User: The target is a bacterial DUF5619 domain-containing protein, possibly a single domain of it: MTACKALTREMLSKPIDVRSPSGTVDFQTARRLAEEKARERLAEPMLLAWYDREAGTYSPKVECCDEHKPGWLVYAESRGGDVTVSVDREAYVFVFRSGP

The starting binder is an antibody Fv: VH: QVQLVQSGAEVKKPGSSVKVSCKASGGTFSFLDIHWVRQAPGQGLEWMGIIKIHLGQPYYNQRFKGRVTITADESTSTAYMELSSLRSEDTAVYYCARELDPFPNSDDYDVWGQGTLVTVSS VL: DIVMTQTPLSLSVTPGQPASISCRSSQSLLSSNGKTKLHWYLQKPGQSPQLLIYEASNRASGVPDRFSGSGSGTDFTLKISRVEAEDVGVYYCMQNKNMMMTFGQGTKLEIK

In silico complex, binder last:
Amino acid sequence: MTACKALTREMLSKPIDVRSPSGTVDFQTARRLAEEKARERLAEPMLLAWYDREAGTYSPKVECCDEHKPGWLVYAESRGGDVTVSVDREAYVFVFRSGP
Amino acid sequence: QVQLVQSGAEVKKPGSSVKVSCKASGGTFSFLDIHWVRQAPGQGLEWMGIIKIHLGQPYYNQRFKGRVTITADESTSTAYMELSSLRSEDTAVYYCARELDPFPNSDDYDVWGQGTLVTVSS
Amino acid sequence: DIVMTQTPLSLSVTPGQPASISCRSSQSLLSSNGKTKLHWYLQKPGQSPQLLIYEASNRASGVPDRFSGSGSGTDFTLKISRVEAEDVGVYYCMQNKNMMMTFGQGTKLEIK
Repeated sequence: MTACKALTREMLSKPIDVRSPSGTVDFQTARRLAEEKARERLAEPMLLAWYDREAGTYSPKVECCDEHKPGWLVYAESRGGDVTVSVDREAYVFVFRSGP
Repeated sequence: QVQLVQSGAEVKKPGSSVKVSCKASGGTFSFLDIHWVRQAPGQGLEWMGIIKIHLGQPYYNQRFKGRVTITADESTSTAYMELSSLRSEDTAVYYCARELDPFPNSDDYDVWGQGTLVTVSS
Repeated sequence: DIVMTQTPLSLSVTPGQPASISCRSSQSLLSSNGKTKLHWYLQKPGQSPQLLIYEASNRASGVPDRFSGSGSGTDFTLKISRVEAEDVGVYYCMQNKNMMMTFGQGTKLEIK
């Protein structure tokens, strides 16, 4: 698997910041916080992609070397991902779109 | 290069169910988004639903009123579409198709299965 | 839901003559990343649909340059500068802005 580039904040389109109460949370807590924030913009947010910096994991595992962005971010943007939530300064990033 | 190969033609009786398979090769199965589209004889293309495999999340055209179930098996790189309570008007060619790929990874943009004829006859 | 309307539904064209097919969507197909989620397909007799034009104006790999797409927002056009015998089939516009594949009704192109 080949990632194009490590994520930088400048790659994110209008990210919405969320700070966890403890400043360090696990993936499930981060996702719940992000979904809660996304509901302020979207009646039925649908998760498209995510990134976990500490674990070095992300989904989907997509190869994209020509866009100079991580493949999971390119995937989400091409599928209508217009709400991006950054938890604890990009410790986690989640991209959502509107549901049906 | 991703390829989609579908199961063979089926003849079914009204009221039964059919399950069409769509096996992917090439590329990484878990990050495919697979659509199902059907075409009755002499008719246009009708979208049935999609599955986002990396999330295991199917999404359906409400016109089918819950008769469609779309699933995927990552261990066999195969997506499935099951249509229940079959009627004669369900006679159609059923296609699986990949969502248009984000460039620039240079995979084919446009990947369709070969189609599966399902004939529903009494 | 996004409705896709194609006109005409049928064309009969002498080889060598131009053809033009219109597609109108009920909503703008411009997505938030600046891409227009309107695509054109040709289904030749007995075959699966094949992509001709993606994102309104980009020719897919292997598609001859006599095919061109244009338009933005809600109004789109596919043009064939000189129709050839191999171009027979049904042409569809398709949108995928809303996670669905919504097809127009199709335009059947025949050689006269």

Where does it sit?

Model: It covers target strand residues Met46, Leu48 and Arg97, a loop around Val62, and a helix bearing Tyr75, Ser78 and Arg79. Numbering is sequential along each chain. All structures and binding effects here are predicted, not measured.

User: What happens with heavy-chain asparagine in place of Phe31 and leucine in place of Asp107?

Model: Phe31 rests against target Pro60, Lys61 and Val62; Asp107 has no lasting contact. The calculation strongly favors this variant, making it the current lead. Asn31 hydrogen-bonds to the backbone of target Lys61, which may help, though either replacement could be responsible.

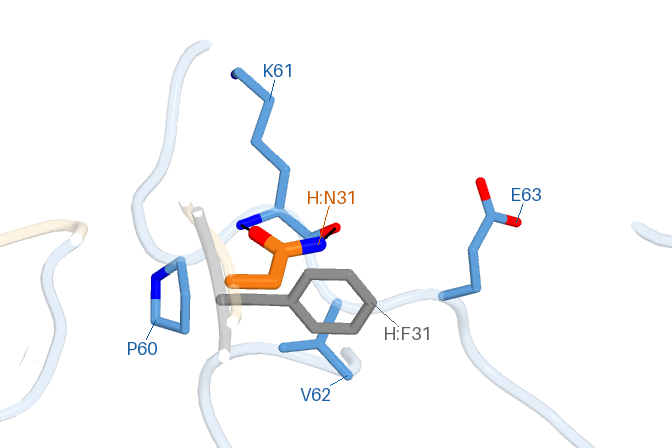
Heavy-chain asparagine (orange) in place of Phe31 (gray), with target Pro60, Lys61 and Val62 (blue). Only one of the repeated predictions is pictured each time, with dashes for its possible hydrogen bonds; the text goes by what most predictions agree on, which may be fewer bonds.

User: And serine in place of heavy-chain Asp33, with arginine in place of light-chain Lys97?

Model: Asp33 hydrogen-bonds to target Tyr75 and forms a salt bridge with Arg79; the Lys97 backbone bonds to target Arg97. Predicted affinity is far lower. No reliable pose emerges, so blaming the lost carboxylate is an inference.

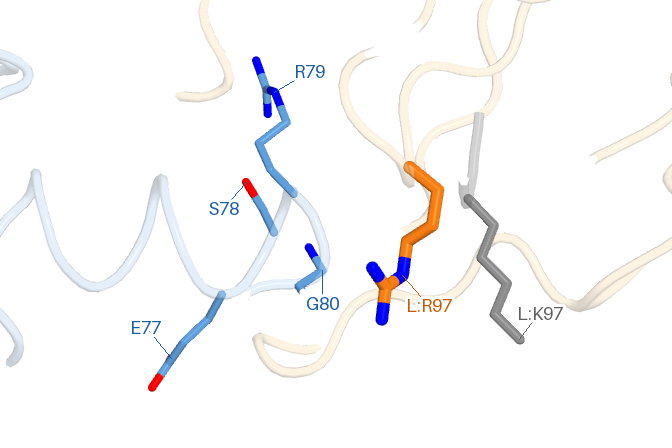
Light-chain arginine in place of Lys97, with target Glu77, Ser78 and Arg79.

User: What about heavy-chain glutamate in place of Gln57 and tyrosine in place of Phe103?

Model: Gln57 has no stable partner, while Phe103 touches target Val62, Cys64, Cys65 and Val74. The variant comes out ahead in the prediction and becomes the current lead. The pose shifts: Glu57 pairs with target Arg31, while Tyr103 and heavy-chain Asp101 engage target Ser78 and Arg79. Both the charge pair and the helix contacts may contribute.

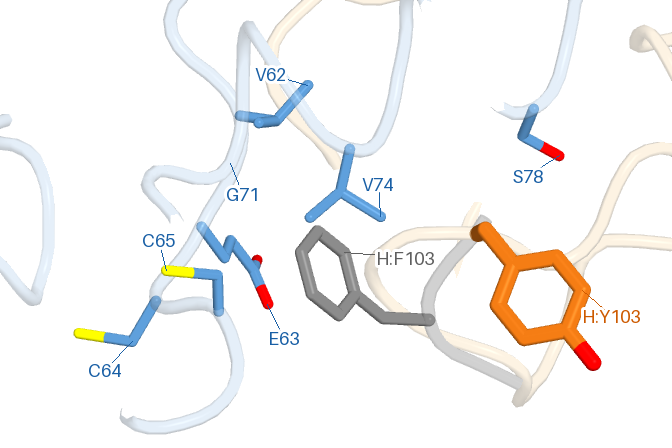
Heavy-chain tyrosine in place of Phe103, with target Val62, Cys65, Val74 and Ser78.

User: Light-chain lysine in place of Asn33 and serine in place of Lys97?

Model: Asn33 grazes target Glu77 and Ser78; Lys97 has its backbone bond to target Arg97. The calculation disfavors the pair. Ser97 keeps that bond, and Lys33 forms a salt bridge with target Glu77 but approaches Lys69. Repulsion there, or lost helix packing by heavy-chain Pro104, may outweigh the gain.

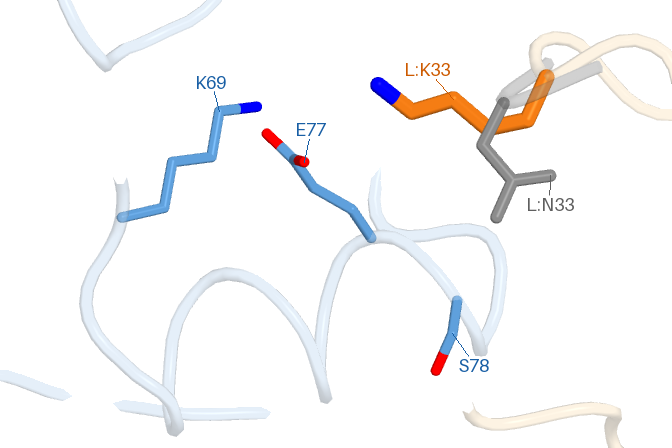
Light-chain lysine in place of Asn33, with target Lys69, Glu77 and Ser78.

User: Heavy-chain asparagine in place of Asp33 and phenylalanine in place of His54?

Model: Asp33 holds target Tyr75 and Arg79; His54 hydrogen-bonds to target Ser59 and the Leu48 backbone. This variant falls far behind in the prediction, without a dependable pose. Asparagine lacks the charge and phenylalanine the hydrogen-bonding nitrogens, so either loss could matter.

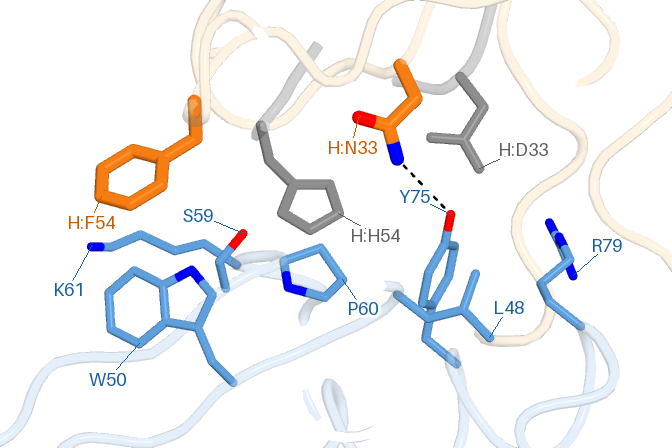
Heavy-chain phenylalanine in place of His54 and asparagine in place of Asp33, with target Leu48, Ser59, Tyr75 and Arg79.

User: How about isoleucine in place of heavy-chain Asp101 and tyrosine in place of light-chain Asn33?

Model: Asp101 hydrogen-bonds to target Ser78 and pairs with Arg79; Asn33 skims target Glu77 and Ser78. Predicted affinity is much lower. Ile101 merely leans on target Arg79, and Tyr33 on target Glu77 and Gly81. Packing probably fails to repay the lost polar bonds.

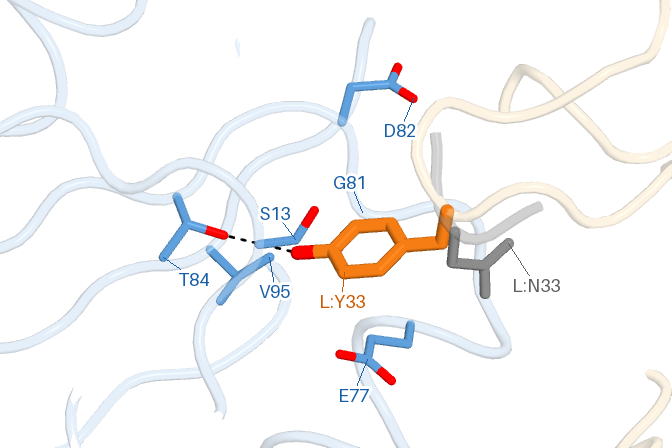
Light-chain tyrosine in place of Asn33, the old binder overlaid on the new pose, with target Glu77 and Gly81.

User: Heavy-chain tryptophan in place of Asn31 and tyrosine in place of Glu57?

Model: Asn31 bonds to the target's Lys61 backbone, and Glu57 pairs with target Arg31. The calculation strongly disfavors this variant and cannot place it reliably. Tryptophan's bulk or the missing salt bridge might explain that.

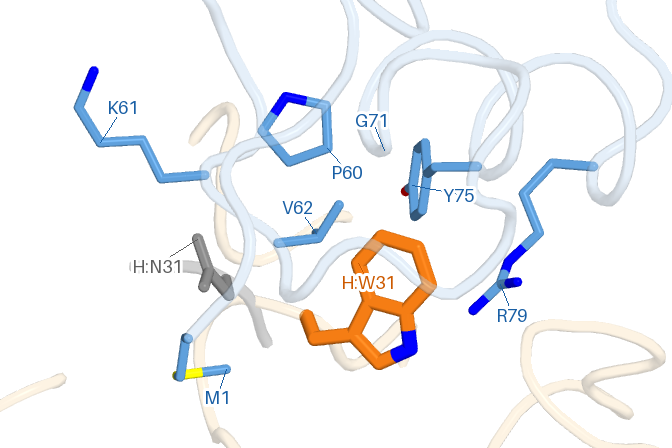
Heavy-chain tryptophan in place of Asn31, with target Pro60, Lys61 and Val62.

User: Heavy-chain glutamate in place of Asp101 and histidine in place of Tyr103?

Model: Both old residues engage target Ser78 and Arg79. The variant comes out behind in the prediction. Glu101 touches them without the polar bonds, His103 loses steady contact, and heavy-chain Pro104 loses packing. Keeping the charge apparently does not preserve the loop's fit.

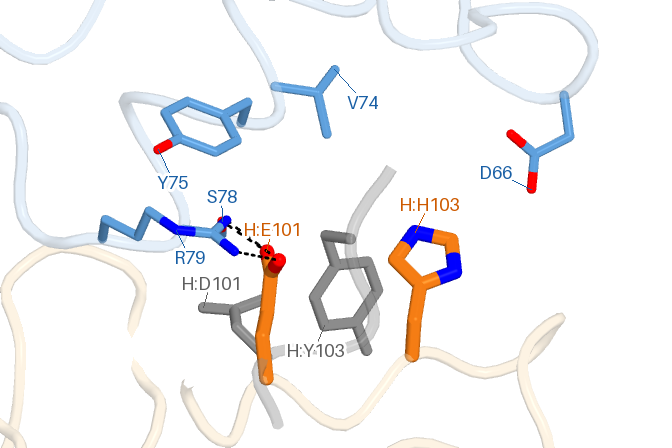
Heavy-chain glutamate in place of Asp101 and histidine in place of Tyr103, with target Ser78 and Arg79.

User: Isoleucine in place of heavy-chain Pro104, with lysine in place of light-chain Asn33?

Model: Pro104 nestles among target Val62, Gly71, Val74 and Tyr75; Asn33 brushes target Glu77 and Ser78. Predicted affinity is lower. Lys33 meets target Glu77, but Ile104 misses target Gly71, and heavy-chain Tyr103 loses its backbone bond. Proline's rigidity may help shape this loop, though Lys33 could share the blame.

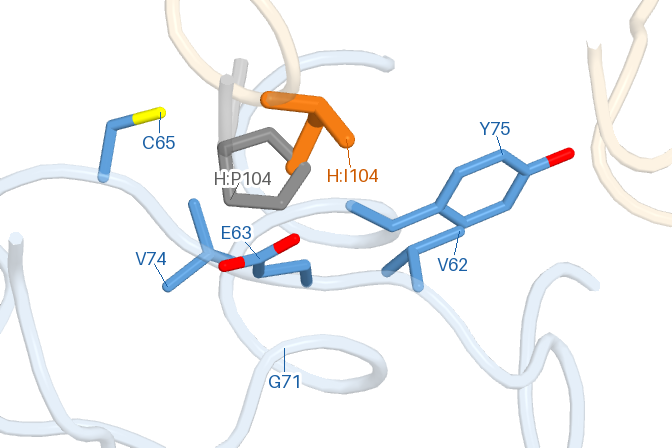
Heavy-chain isoleucine in place of Pro104, with target Val62, Gly71, Val74 and Tyr75.

User: Light-chain aspartate in place of Asn98 and leucine in place of Met101?

Model: Asn98 only just reaches target Arg97, and Met101 has no lasting contact. The calculation favors this variant, now the current lead. Neither new residue adds contact. Heavy-chain Tyr103 gains packing against target Val62 and Tyr75, while heavy-chain Asp101 loses its salt bridge; the contacts do not clearly explain the result.

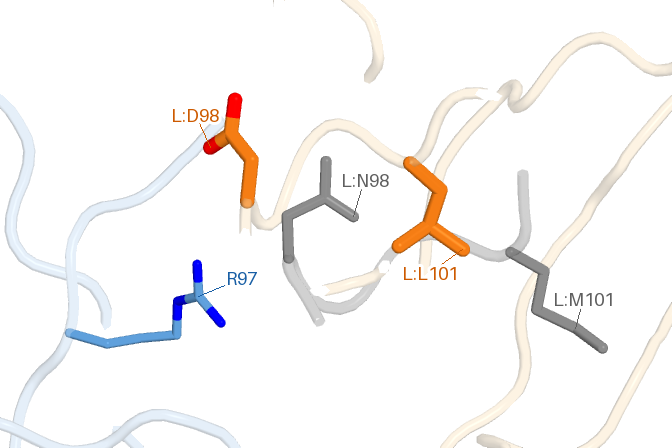
Light-chain aspartate in place of Asn98 and leucine in place of Met101, with target Arg97.

User: Heavy-chain leucine in place of Lys52 and aspartate in place of Glu99?

Model: Lys52 lies against target Met46 and Leu48, near the similarly charged target Arg79, which Glu99 touches. Predicted affinity is higher, and both replacements join the current lead. Leu52 contacts target Met46, and Asp99 forms a salt bridge with target Arg79. Together they probably give that arginine more welcoming electrostatics.

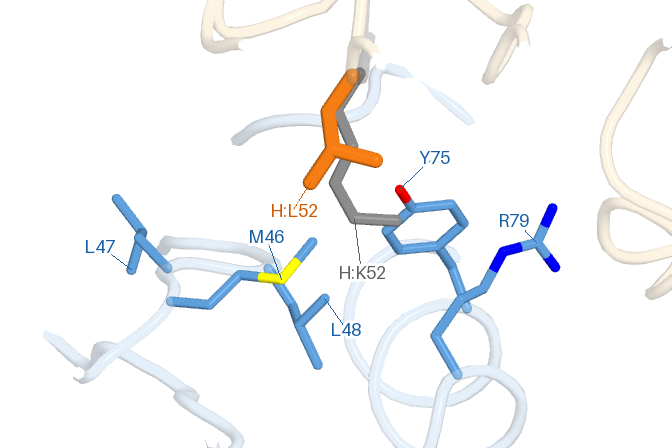
Heavy-chain leucine in place of Lys52, with target Met46, Leu48 and Arg79.

User: Heavy-chain isoleucine in place of Asn31 and phenylalanine in place of Tyr103?

Model: Asn31 now just grazes the target's Val62 loop; Tyr103 contacts target Pro60, Val62, Tyr75 and Arg79. The prediction is about level, so the current lead stays. Both new residues touch target Val62, and Phe103 retains target Tyr75, suggesting the hydroxyl is dispensable.

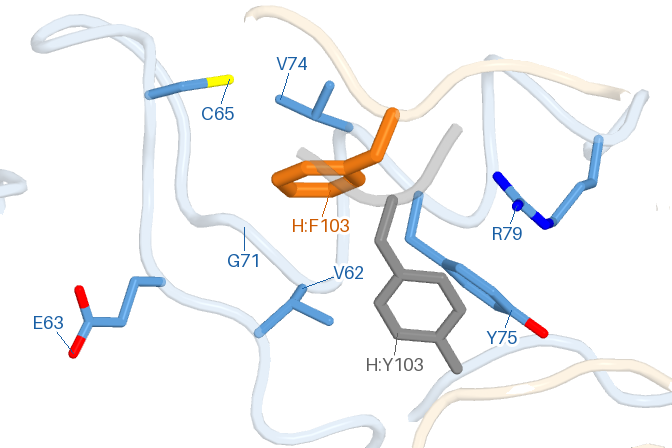
Heavy-chain phenylalanine in place of Tyr103, with target Val62, Tyr75 and Arg79.

User: Glycine in place of heavy-chain Tyr103, with lysine in place of light-chain Asp98?

Model: Tyr103 spans the target's loop and helix, while Asp98 skims target Arg97. Predicted affinity is essentially unchanged, and neither replacement is kept. Gly103 and Lys98 hardly touch the target, while heavy-chain Asn31 regains its bond to target Lys61. The ring may matter less than its contacts suggest.

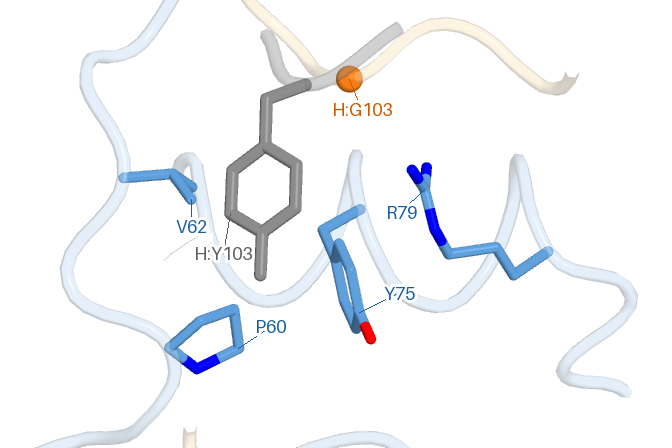
Heavy-chain glycine in place of Tyr103, with target Pro60, Val62, Tyr75 and Arg79.

User: Light-chain arginine in place of both Lys97 and Asp98?

Model: The Lys97 backbone bonds to target Arg97, which Asp98 brushes. The calculation shows no real preference, so the current lead stands. Both contacts persist, plausibly because neither needs a particular side chain. This points to heavy-chain Ser33 as the likelier problem in the earlier variant with light-chain Arg97.

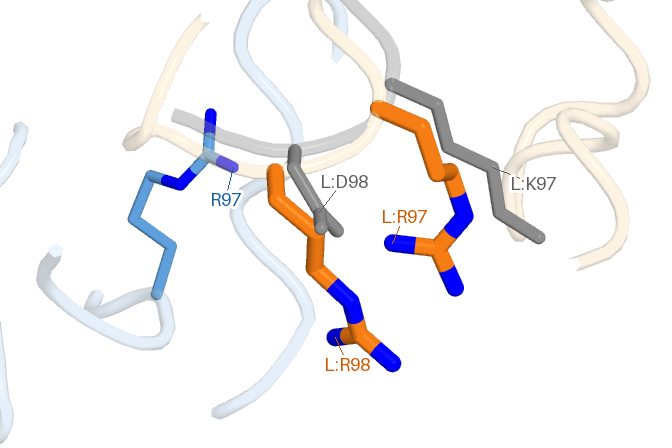
Light-chain arginine in place of Lys97 and Asp98, with target Arg97.

User: Heavy-chain methionine in place of Glu57 and phenylalanine in place of Tyr59?

Model: Glu57 pairs with target Arg31; Tyr59 rests on target Met46 and Pro100. The variant comes out far behind in the prediction. Phe59 keeps that packing, but Met57 only grazes target Leu47. The lost salt bridge is the likeliest cause, though hydrogen bonds elsewhere also disappear.

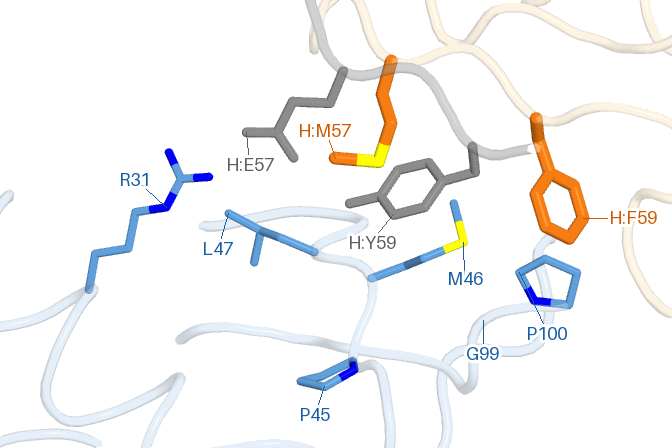
Heavy-chain phenylalanine in place of Tyr59 and methionine in place of Glu57, with target Arg31, Met46 and Pro100.

User: Heavy-chain methionine in place of Leu52 and tryptophan in place of Tyr103?

Model: Leu52 touches target Met46, and Tyr103 touches target Pro60, Val62, Tyr75 and Arg79. Predicted affinity is about the same, leaving the current lead in place. Met52 adds target Leu48, while Trp103 drops target Arg79. Both positions seem to tolerate some variation.

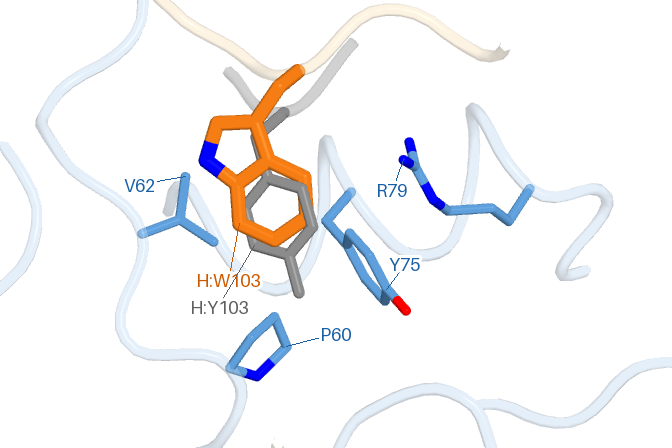
Heavy-chain tryptophan in place of Tyr103, with target Pro60, Val62, Tyr75 and Arg79.

User: Which design is best overall?

Model: The current lead, with heavy-chain Asn31, Leu52, Glu57, Asp99, Tyr103 and Leu107, plus light-chain Asp98 and Leu101. Its predicted affinity is far higher than the start's: VH: QVQLVQSGAEVKKPGSSVKVSCKASGGTFSNLDIHWVRQAPGQGLEWMGIILIHLGEPYYNQRFKGRVTITADESTSTAYMELSSLRSEDTAVYYCARDLDPYPNSLDYDVWGQGTLVTVSS VL: DIVMTQTPLSLSVTPGQPASISCRSSQSLLSSNGKTKLHWYLQKPGQSPQLLIYEASNRASGVPDRFSGSGSGTDFTLKISRVEAEDVGVYYCMQNKDMMLTFGQGTKLEIK

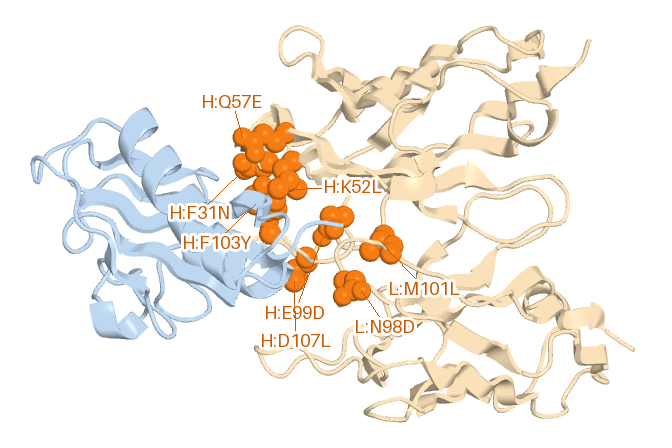
The final complex, target pale blue and binder pale orange, with side chains that differ from the start as orange spheres.

User: What does this target want from a binder?

Model: Replacements come in pairs, so individual roles are inferred. The predictions favor carboxylates facing two target arginines: heavy-chain Asp33 and Asp99 at Arg79, and heavy-chain Glu57 at Arg31. They also favor nonpolar packing on target Met46, supplied by heavy-chain Leu52 and Tyr59 and light-chain Met99.

The preferred heavy chain keeps hydrogen-bonding His54 beside target Leu48 and Ser59, with short Asp101 and rigid Pro104 against the target helix. Heavy-chain position 103 and light-chain positions 97 and 98 look more permissive. The calculation disfavors variants that remove those arginine-facing acids, alter heavy-chain Asp101 or Pro104, or put lysine at light-chain position 33, near target Lys69.